Researcher: What surface does this nanobody cover on its target, a cyanobacterial DUF1436 family protein?

The target is: MSMVRVYLYGVDRKVLIPKMAQTEDGMLVETAPVEMFDVTDVDTWKAHVYKQLVEGLKYIKGKDQTTNPGSAILEKLNLSKWSDFERFSVMYIIHRGPKFISVYSTGRADDGMWTQGKSHRTFHPRAPLDIVVTEMVMDLLKEPEAIKKEPRLLLG

The starting nanobody is: QVQLQESGGGLVQAGGSLRLSCAASGTTDSIYSMGWYRQAPGKEREFVATIVEDGSTNYADSVKGRFTISRDNAKNTVYLQMNSLKPEDTAVYYCAVYGIDIPAGRGNGGYWGQGTQVTVSS

Computed backbone of the complex, before any changes:
């Protein structure tokens, strides 16, 4: 099993890819390092998405779970509140499960927070990973610039 | 958007067994893990066991060898078989699930049931 979370953040359209871990109690968390790329540097961050899917999740013991959730991304961006990140971002996930490979994306609720998203794609578990990653990248690149222009998203 | 219903609690003598069940309903597509926590009077809630989507399990040291977690993904149901029960196992047992698409930074990282009482008499 492996997964990657890819965030597109802010008016500068930065791509953030955190290292992913599973805690002892089965929670999925973002940890350092958090890699950051310009969205236009497609080949570089696409390769990083693929690398992370191949490497898989790290495992965190219970005592190591005392770190504040979300702190890796907030520290990378020098933000204090998760809502300040969430309101100006979208999240994409590739999940390699035991039965399927799935791509999730987030949508936007009226309050500017995420909902389960605009696309949910499912692939055969033996689908070539480069095809799955390419489909997610193309979906991400189609994100409109509305995030940086819409007043509701900026009032957060 | 996930609702959880626990069942199977009750009163049992030390050395006995109980089987807990928890059924998830609602938007269950993205459930990654299902697990059990417990809270005894005057204590903080503690982890008991979890099972993730590929069948991998983890247990608190205090229950290893006595408790077995399992899940039926078609029914979105998790079970906890509790054997060799001790008075120290007395608690309210809570089912919890975590989704693939809920980041930890959002603050409310999962869905929780209302709990089922387990009482082990000495």
């Amino acid at each position: 099993m492996s997964m990657v979370r890819v965030y597109l953040y802010g008016v500068d359209r930065k791509v953030l890819i955190p290292k992913m871990a599973q805690t002892e109690d089965g929670m999925l968390v973002e940890t350092a390092p958090v890699e950051m790329f310009d969205v236009t540097d497609v080949d570089t961050w696409k390769a990083h998405v693929y690398k992370q899917l191949v490497e898989g999740l790290k495992y965190i013991k219970g005592k190591d779970q005392t770190t504040n959730p979300g702190s890796a991304i907030l520290e990378k961006l020098n933000l204090s509140k998760w809502s300040d990140f969430e309101r100006f971002s979208v999240m994409y996930i590739i999940h390699r499960g035991p039965k399927f490979i799935s791509v999730y994306s987030t949508g936007r609720a009226d309050d500017g927070m995420w909902t389960q998203g605009k696309s949910h794609r499912t692939f055969h578990p033996r689908a070539p990973l480069d095809i799955v990653v390419t489909e997610m990248v193309m979906d991400l690149l189609k994100e409109p610039e509305a995030i940086k222009k819409e007043p509701r998203l900026l009032l957060g | 958007q996930v609702q959880l219903q626990e069942s199977g609690g009750g009163l049992v003598q030390a050395g006995g067994s109980l089987r807990l069940s928890c059924a998830a309903s609602g938007t269950t597509d993205s459930i990654y893990s299902m697990g059990w926590y417990r809270q005894a009077p005057g204590k903080e809630r503690e982890f008991v066991a979890t099972i993730v989507e590929d069948g991998s399990t983890n247990y608190a040291d205090s229950v290893k060898g006595r408790f077995t977690i399992s899940r039926d993904n078609a029914k979105n149901t998790v079970y906890l078989q509790m054997n060799s029960l001790k008075p120290e196992d007395t608690a309210v047992y809570y089912c919890a699930v975590y989704g693939i698409d809920i980041p930890a930074g959002r603050g409310n990282g999962g869905y929780w049931g209302q709990g089922t009482q387990v009482t082990v008499s000495s």

Modeller: It covers a face made mostly of strands, plus a neighboring loop. Numbering each chain sequentially, nanobody Tyr37, Phe47 and Thr50 gather around Asp25 in that target loop, while CDR3 reaches across the strands to target Trp82 and Glu86 in a helix. All structures here are predictions, and the changes in binding are computed from them, not measured.

Researcher: What does tryptophan in place of Asp101, in the nanobody's CDR3, do?

Modeller: It is favored by the calculation and gives a new running best. The aspartate only grazes target Met91, Ile93 and Gln116, whereas the broad indole lies against Tyr104, Thr115 and Gln116, probably burying more surface. Nanobody Tyr98 also gains a hydrogen bond to target Asp25.

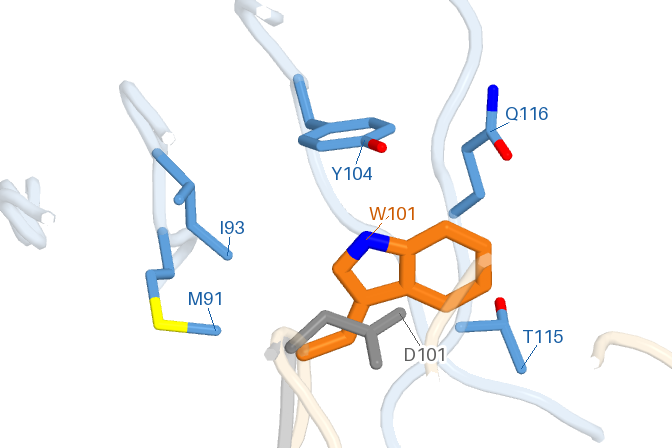
Tryptophan (orange) in place of Asp101 (gray), with target Met91, Ile93, Tyr104, Thr115 and Gln116 in blue. The close-ups each come from a single predicted structure, whose polar contacts are dashed; the description keeps to bonds found in a majority of the models.

Researcher: Keeping Trp101, what about phenylalanine in place of Asn108 in CDR3?

Modeller: The calculation strongly disfavors it. The asparagine has no lasting partner, and the ring finds target Met27 and Gln65. However, nanobody Thr50 and Tyr98 lose their hydrogen bonds to target Asp25, which may outweigh the new packing.

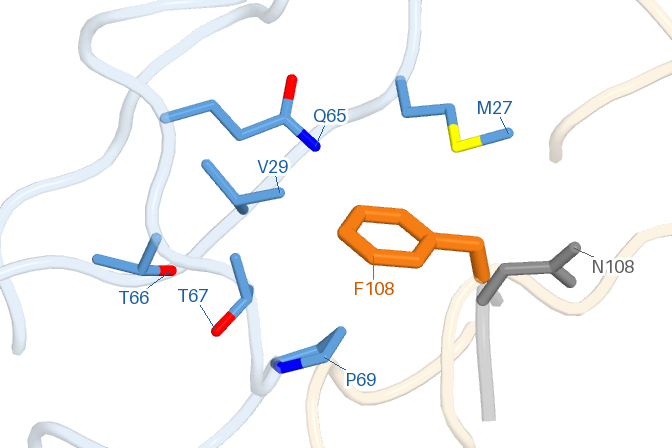
Phenylalanine in place of Asn108, with target Met27, Val29, Gln65 and Pro69.

Researcher: And arginine in place of Glu53, in CDR2?

Modeller: That is strongly disfavored. The glutamate hydrogen-bonds to target His95 and rests against Pro98. A longer, positive side chain may not suit that spot, but the variant cannot be placed reliably, so its contacts are unknown.

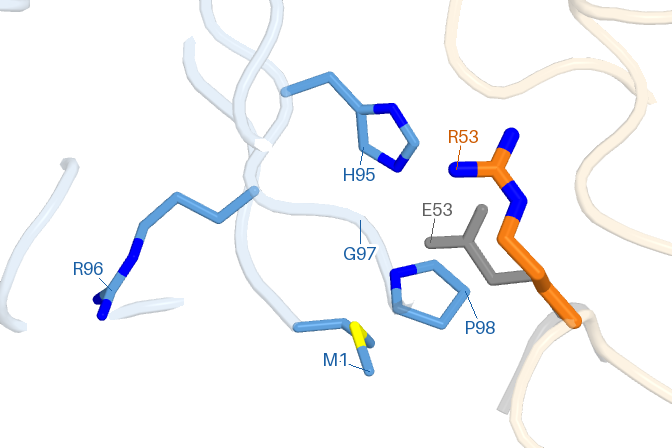
Arginine in place of Glu53, overlaid on the earlier design's pose, with target Met1, His95 and Pro98.

Researcher: How does tryptophan in place of Gly107 fare in CDR3?

Modeller: It is disfavored by the calculation. The glycine just brushes target Pro69. Tryptophan reaches target Met27, but nanobody Tyr98 loses its hold on target Asp25 and Gly26, suggesting that the bulk disturbs a neighboring interaction.

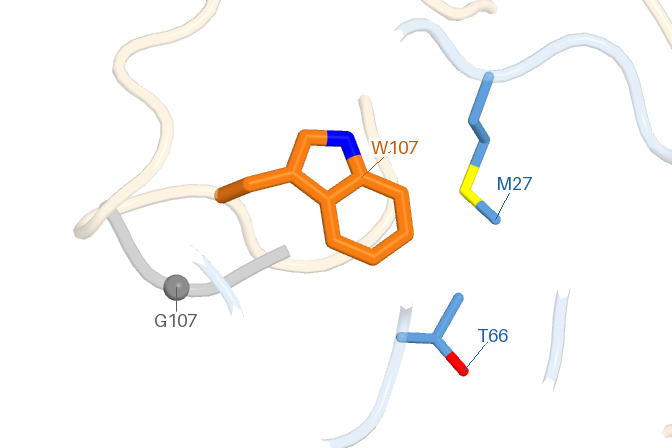
Tryptophan in place of Gly107, with target Met27 and Thr66.

Researcher: In CDR1, what comes of leucine in place of Tyr32?

Modeller: This step is strongly disfavored. The tyrosine sits against target Gln22 and Leu28 and hydrogen-bonds to Gln22. Leucine keeps Leu28 and adds target Met3 and His95, but has no hydroxyl for that bond, and the added packing apparently does not compensate.

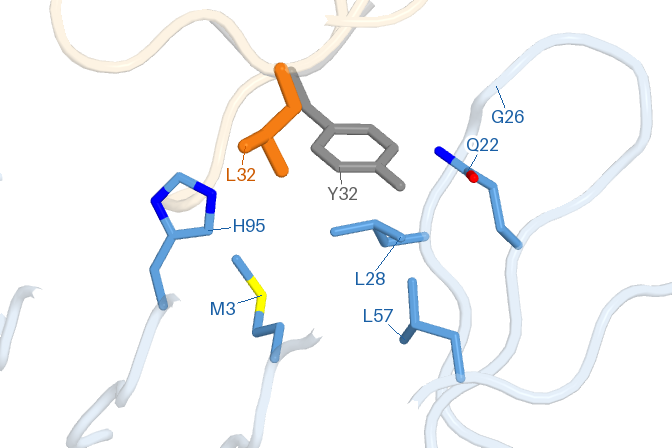
Leucine in place of Tyr32, with target Met3, Gln22, Leu28 and His95.

Researcher: And next door, glutamate in place of Ser33?

Modeller: The calculation disfavors it heavily. The small serine nestles against target Gly26 and hydrogen-bonds to its backbone. The variant has no dependable predicted placement, so crowding by a longer, charged side chain is only a plausible reason.

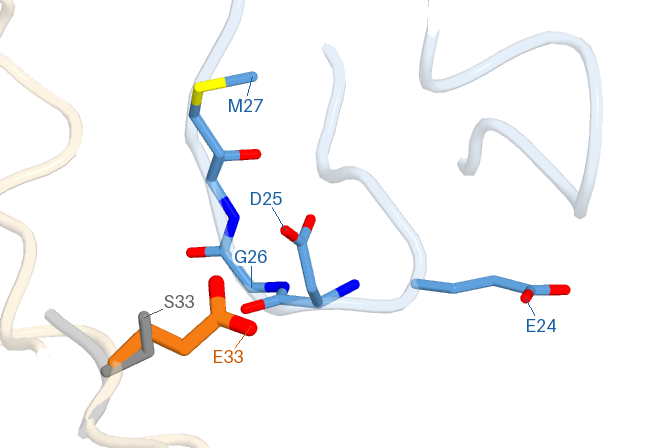
Glutamate in place of Ser33, overlaid on the earlier design's pose, with target Glu24, Asp25, Gly26 and Met27.

Researcher: What about methionine in place of Tyr32?

Modeller: It is disfavored by a wide margin. The flexible chain touches target Met1 and Leu28 but gives up the tyrosine's bond and packing with Gln22. Taken with leucine, this suggests that hydrophobic contact alone is not enough here.

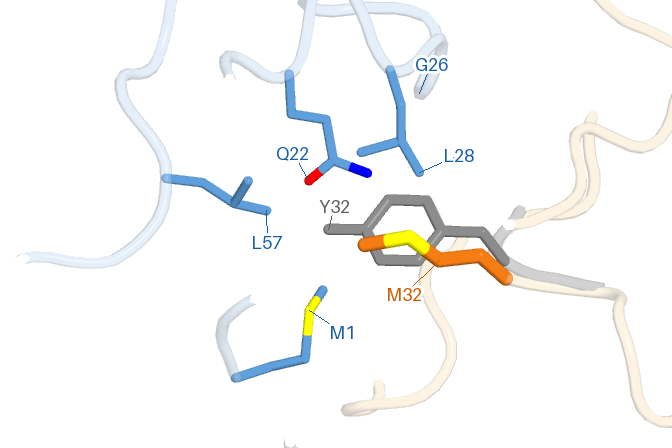
Methionine in place of Tyr32, with target Met1, Gln22 and Leu28.

Researcher: How about tryptophan in place of Asn58, in CDR2?

Modeller: That substitution is strongly disfavored. The asparagine's hydrogen bond to the backbone of target Glu24 gives way to packing against target Gln22 and Tyr59, and nanobody Tyr98 loses its bond to target Asp25. This loop seems to need well-placed polar partners more than bulk.

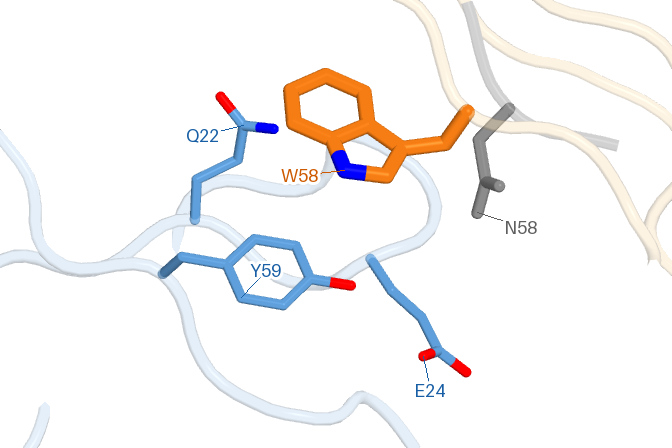
Tryptophan in place of Asn58, with target Gln22, Glu24 and Tyr59.

Researcher: What happens with arginine in place of Tyr98, in CDR3?

Modeller: The calculation favors it, so Arg98 joins Trp101 in the running best. The tyrosine's hydrogen bond to target Asp25 becomes a salt bridge, while contact with target Met27 remains. Pairing the charges probably more than repays the ring's lost packing against target Asp25 and Gly26.

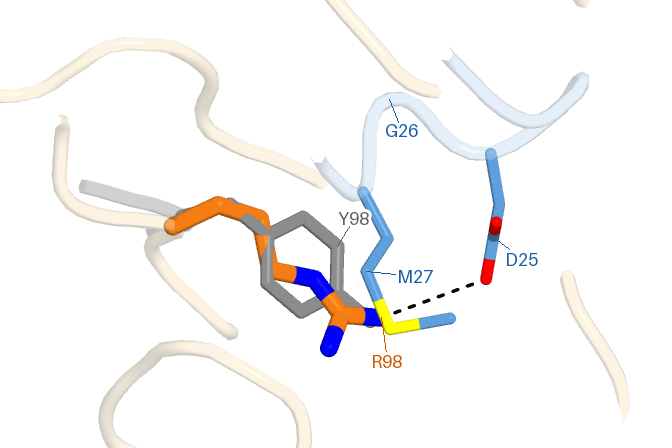
Arginine in place of Tyr98, with target Asp25, Gly26 and Met27.

Researcher: And isoleucine in place of Val52, in CDR2?

Modeller: The calculation is about neutral, and valine stays. Valine leans on target Gln22, while isoleucine only skims target Met1, Gln22 and Gly26. The extra carbon seems to find nothing to fill.

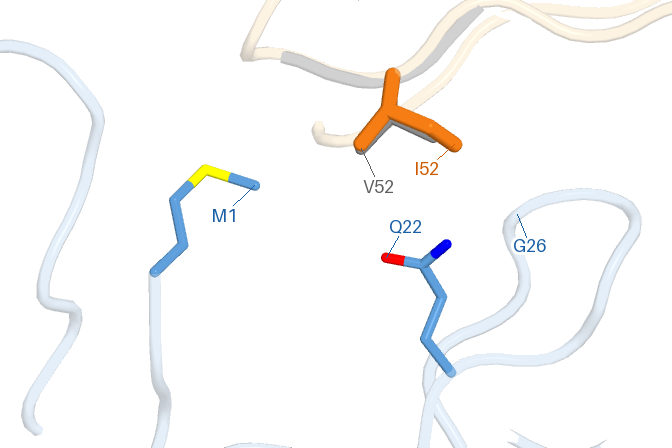
Isoleucine in place of Val52, with target Met1, Gln22 and Gly26.

Researcher: What does serine in place of Gly99 do in CDR3?

Modeller: It is favored and enters the running best. The glycine makes only glancing contact with target Arg5 and Leu28, whereas serine hydrogen-bonds to Arg5 through its own backbone. Since serine is less flexible than glycine, it may help by holding the main chain in position.

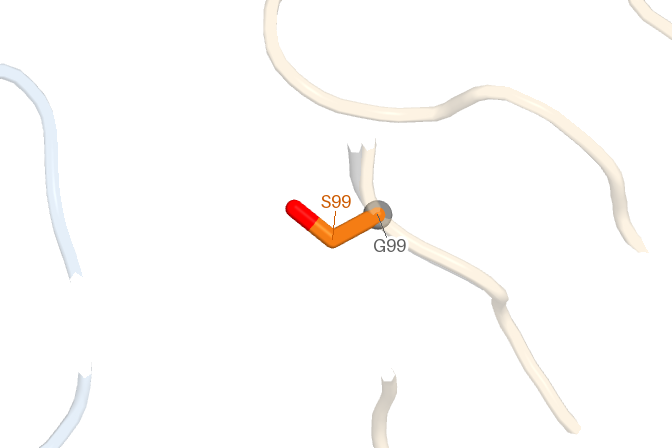
Serine in place of Gly99, with no target residue near enough to be drawn.

Researcher: With Arg98 and Ser99 now present, how does leucine in place of Tyr32 fare?

Modeller: Again the calculation strongly disfavors it. Leucine trades target Gln22 for Met3 and His95 as before, and nanobody Ser33 loses its bond to target Gly26. Nanobody Arg106 also comes near target Arg108, a possible source of repulsion.

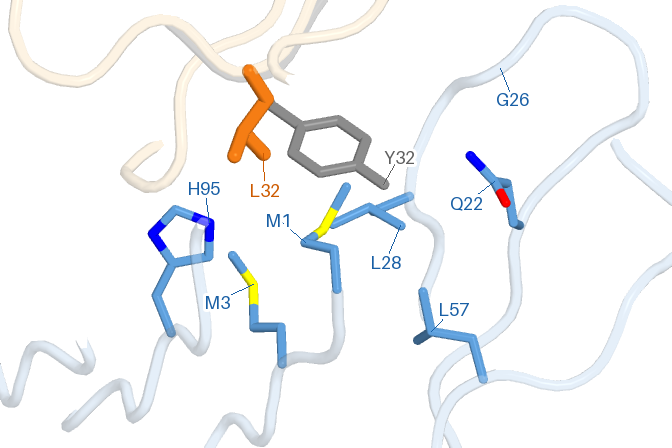
Leucine in place of Tyr32, with target Met1, Met3, Gln22, Gly26, Leu28 and His95.

Researcher: And tyrosine in place of Pro103, in CDR3?

Modeller: This step is disfavored. The proline fits among target Tyr7, Trp82, Met91 and Trp114. Tyrosine loses Tyr7 and adds a hydrogen bond to the Trp114 backbone, but the nanobody's Arg98 salt bridge and Ser99 backbone bond disappear. The compact, rigid proline may help set the shape of CDR3.

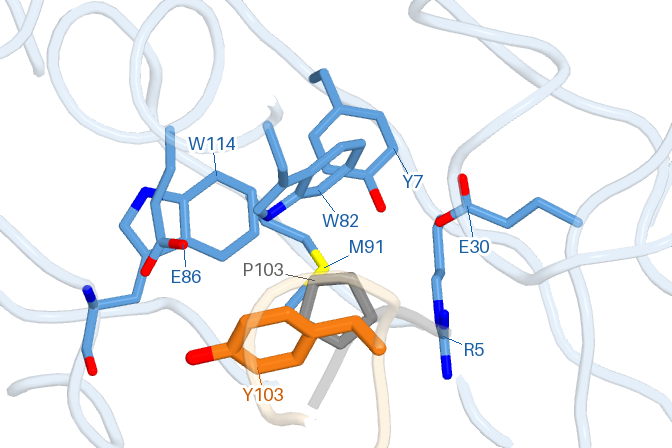
Tyrosine in place of Pro103, with target Tyr7, Trp82, Met91 and Trp114.

Researcher: What about the reversal, aspartate in place of Trp101?

Modeller: It is disfavored by the calculation. Aspartate hydrogen-bonds to target Gln116 and the backbone of Gly117, but gives up the indole's packing against target Tyr104, Thr115 and Gln116. Covering this patch appears to matter more than those polar links.

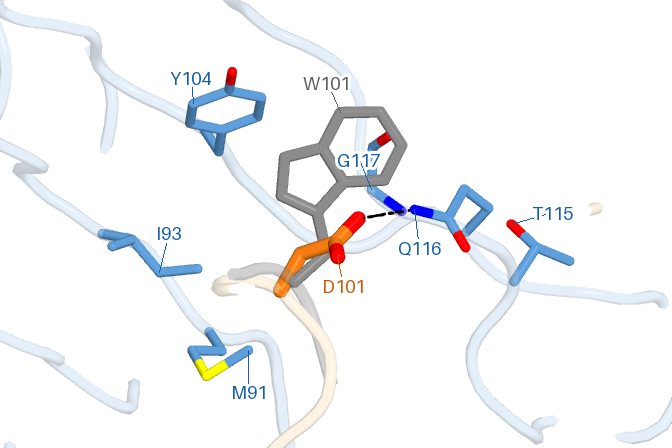
Aspartate in place of Trp101, with target Tyr104, Thr115, Gln116 and Gly117.

Researcher: How does tyrosine in place of Ile102, also in CDR3, come out?

Modeller: The calculation disfavors it. Either residue bonds to target Arg5 through its backbone, but only isoleucine lies against target Met113. Nanobody Ser99 also loses its bond to Arg5, so the ring may unsettle this stretch.

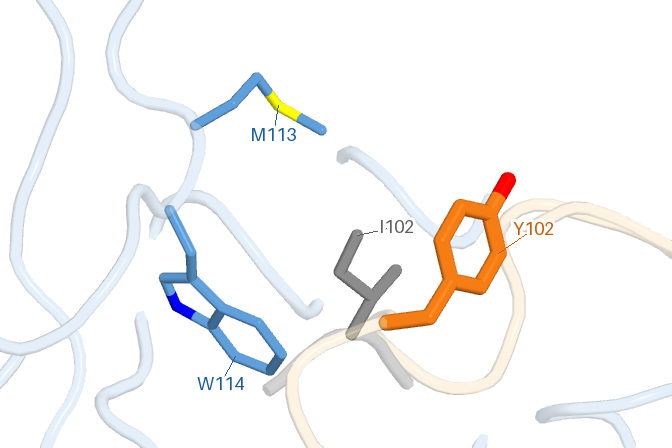
Tyrosine in place of Ile102, with target Met113 and Trp114.

Researcher: And asparagine in place of Asp54, in CDR2?

Modeller: It is neither clearly favored nor disfavored, so aspartate stays. The similarly shaped side chains both rest against target Met1, which suggests that the charge matters little.

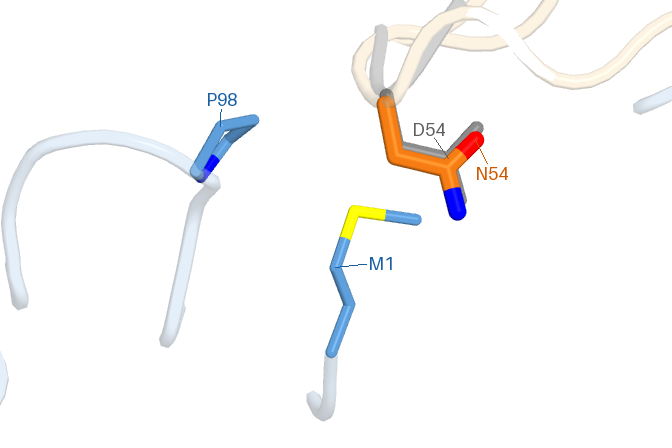
Asparagine in place of Asp54, with target Met1 and Pro98.

Researcher: What follows from glycine in place of Trp101?

Modeller: That substitution is disfavored. Glycine's backbone hydrogen-bonds to target Thr106 and Trp114, but the indole's packing is gone, as are the nanobody's Arg98 salt bridge and Ser99 backbone bond. Lost surface coverage and a looser loop could both contribute.

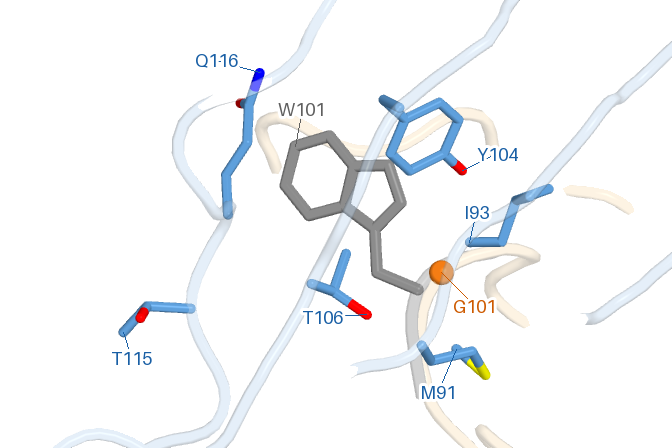
Glycine in place of Trp101, with target Tyr104, Thr106, Thr115 and Gln116.

Researcher: Which design is best overall?

Modeller: The one with arginine in place of Tyr98, serine in place of Gly99 and tryptophan in place of Asp101. The calculation strongly favors it over the start and predicts its interface confidently, though whether it really binds is unknown.

Its sequence is: QVQLQESGGGLVQAGGSLRLSCAASGTTDSIYSMGWYRQAPGKEREFVATIVEDGSTNYADSVKGRFTISRDNAKNTVYLQMNSLKPEDTAVYYCAVRSIWIPAGRGNGGYWGQGTQVTVSS

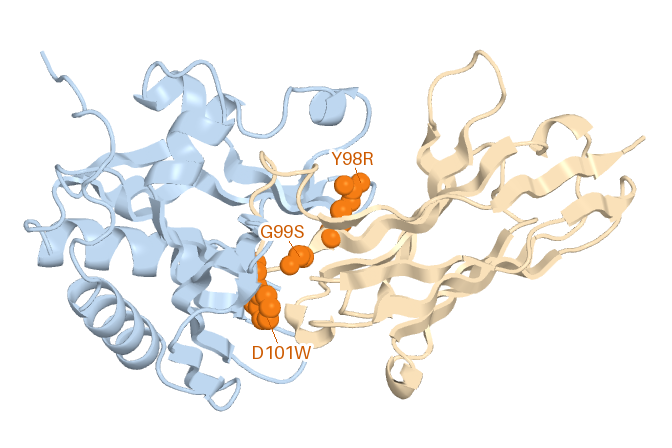
The whole final complex, with the target pale blue, the nanobody pale orange and the side chains that differ from the start as orange spheres.

Researcher: What does this target want from a binder?

Modeller: Around the target's Asp25 loop, the predictions favor polar partners: arginine at nanobody position 98 for the salt bridge, with small Ser33 and Asn58 bonding to the target backbone. They also favor nanobody Tyr32, whose ring and hydroxyl suit target Gln22, and nanobody Glu53 facing target His95.

Across the strands, they favor a CDR3 whose backbone bonds to target Arg5 at Ser99, Ile100 and Ile102, with a broad aromatic at 101, a branched hydrophobic side chain at 102 and compact proline at 103. Nanobody Tyr37, Phe47 and Thr50 around target Asp25, and nanobody Arg106 paired with target Glu86, also belong to the interface, although these and Ile100 are untested by substitution.

The predictions argue against nonpolar replacements for nanobody Tyr32, a long acid at 33, a reversed charge at 53 and small residues at 101. They also disfavor the aromatics tried at 58, 102, 103, 107 and 108, each of which comes with the loss of existing polar contacts elsewhere.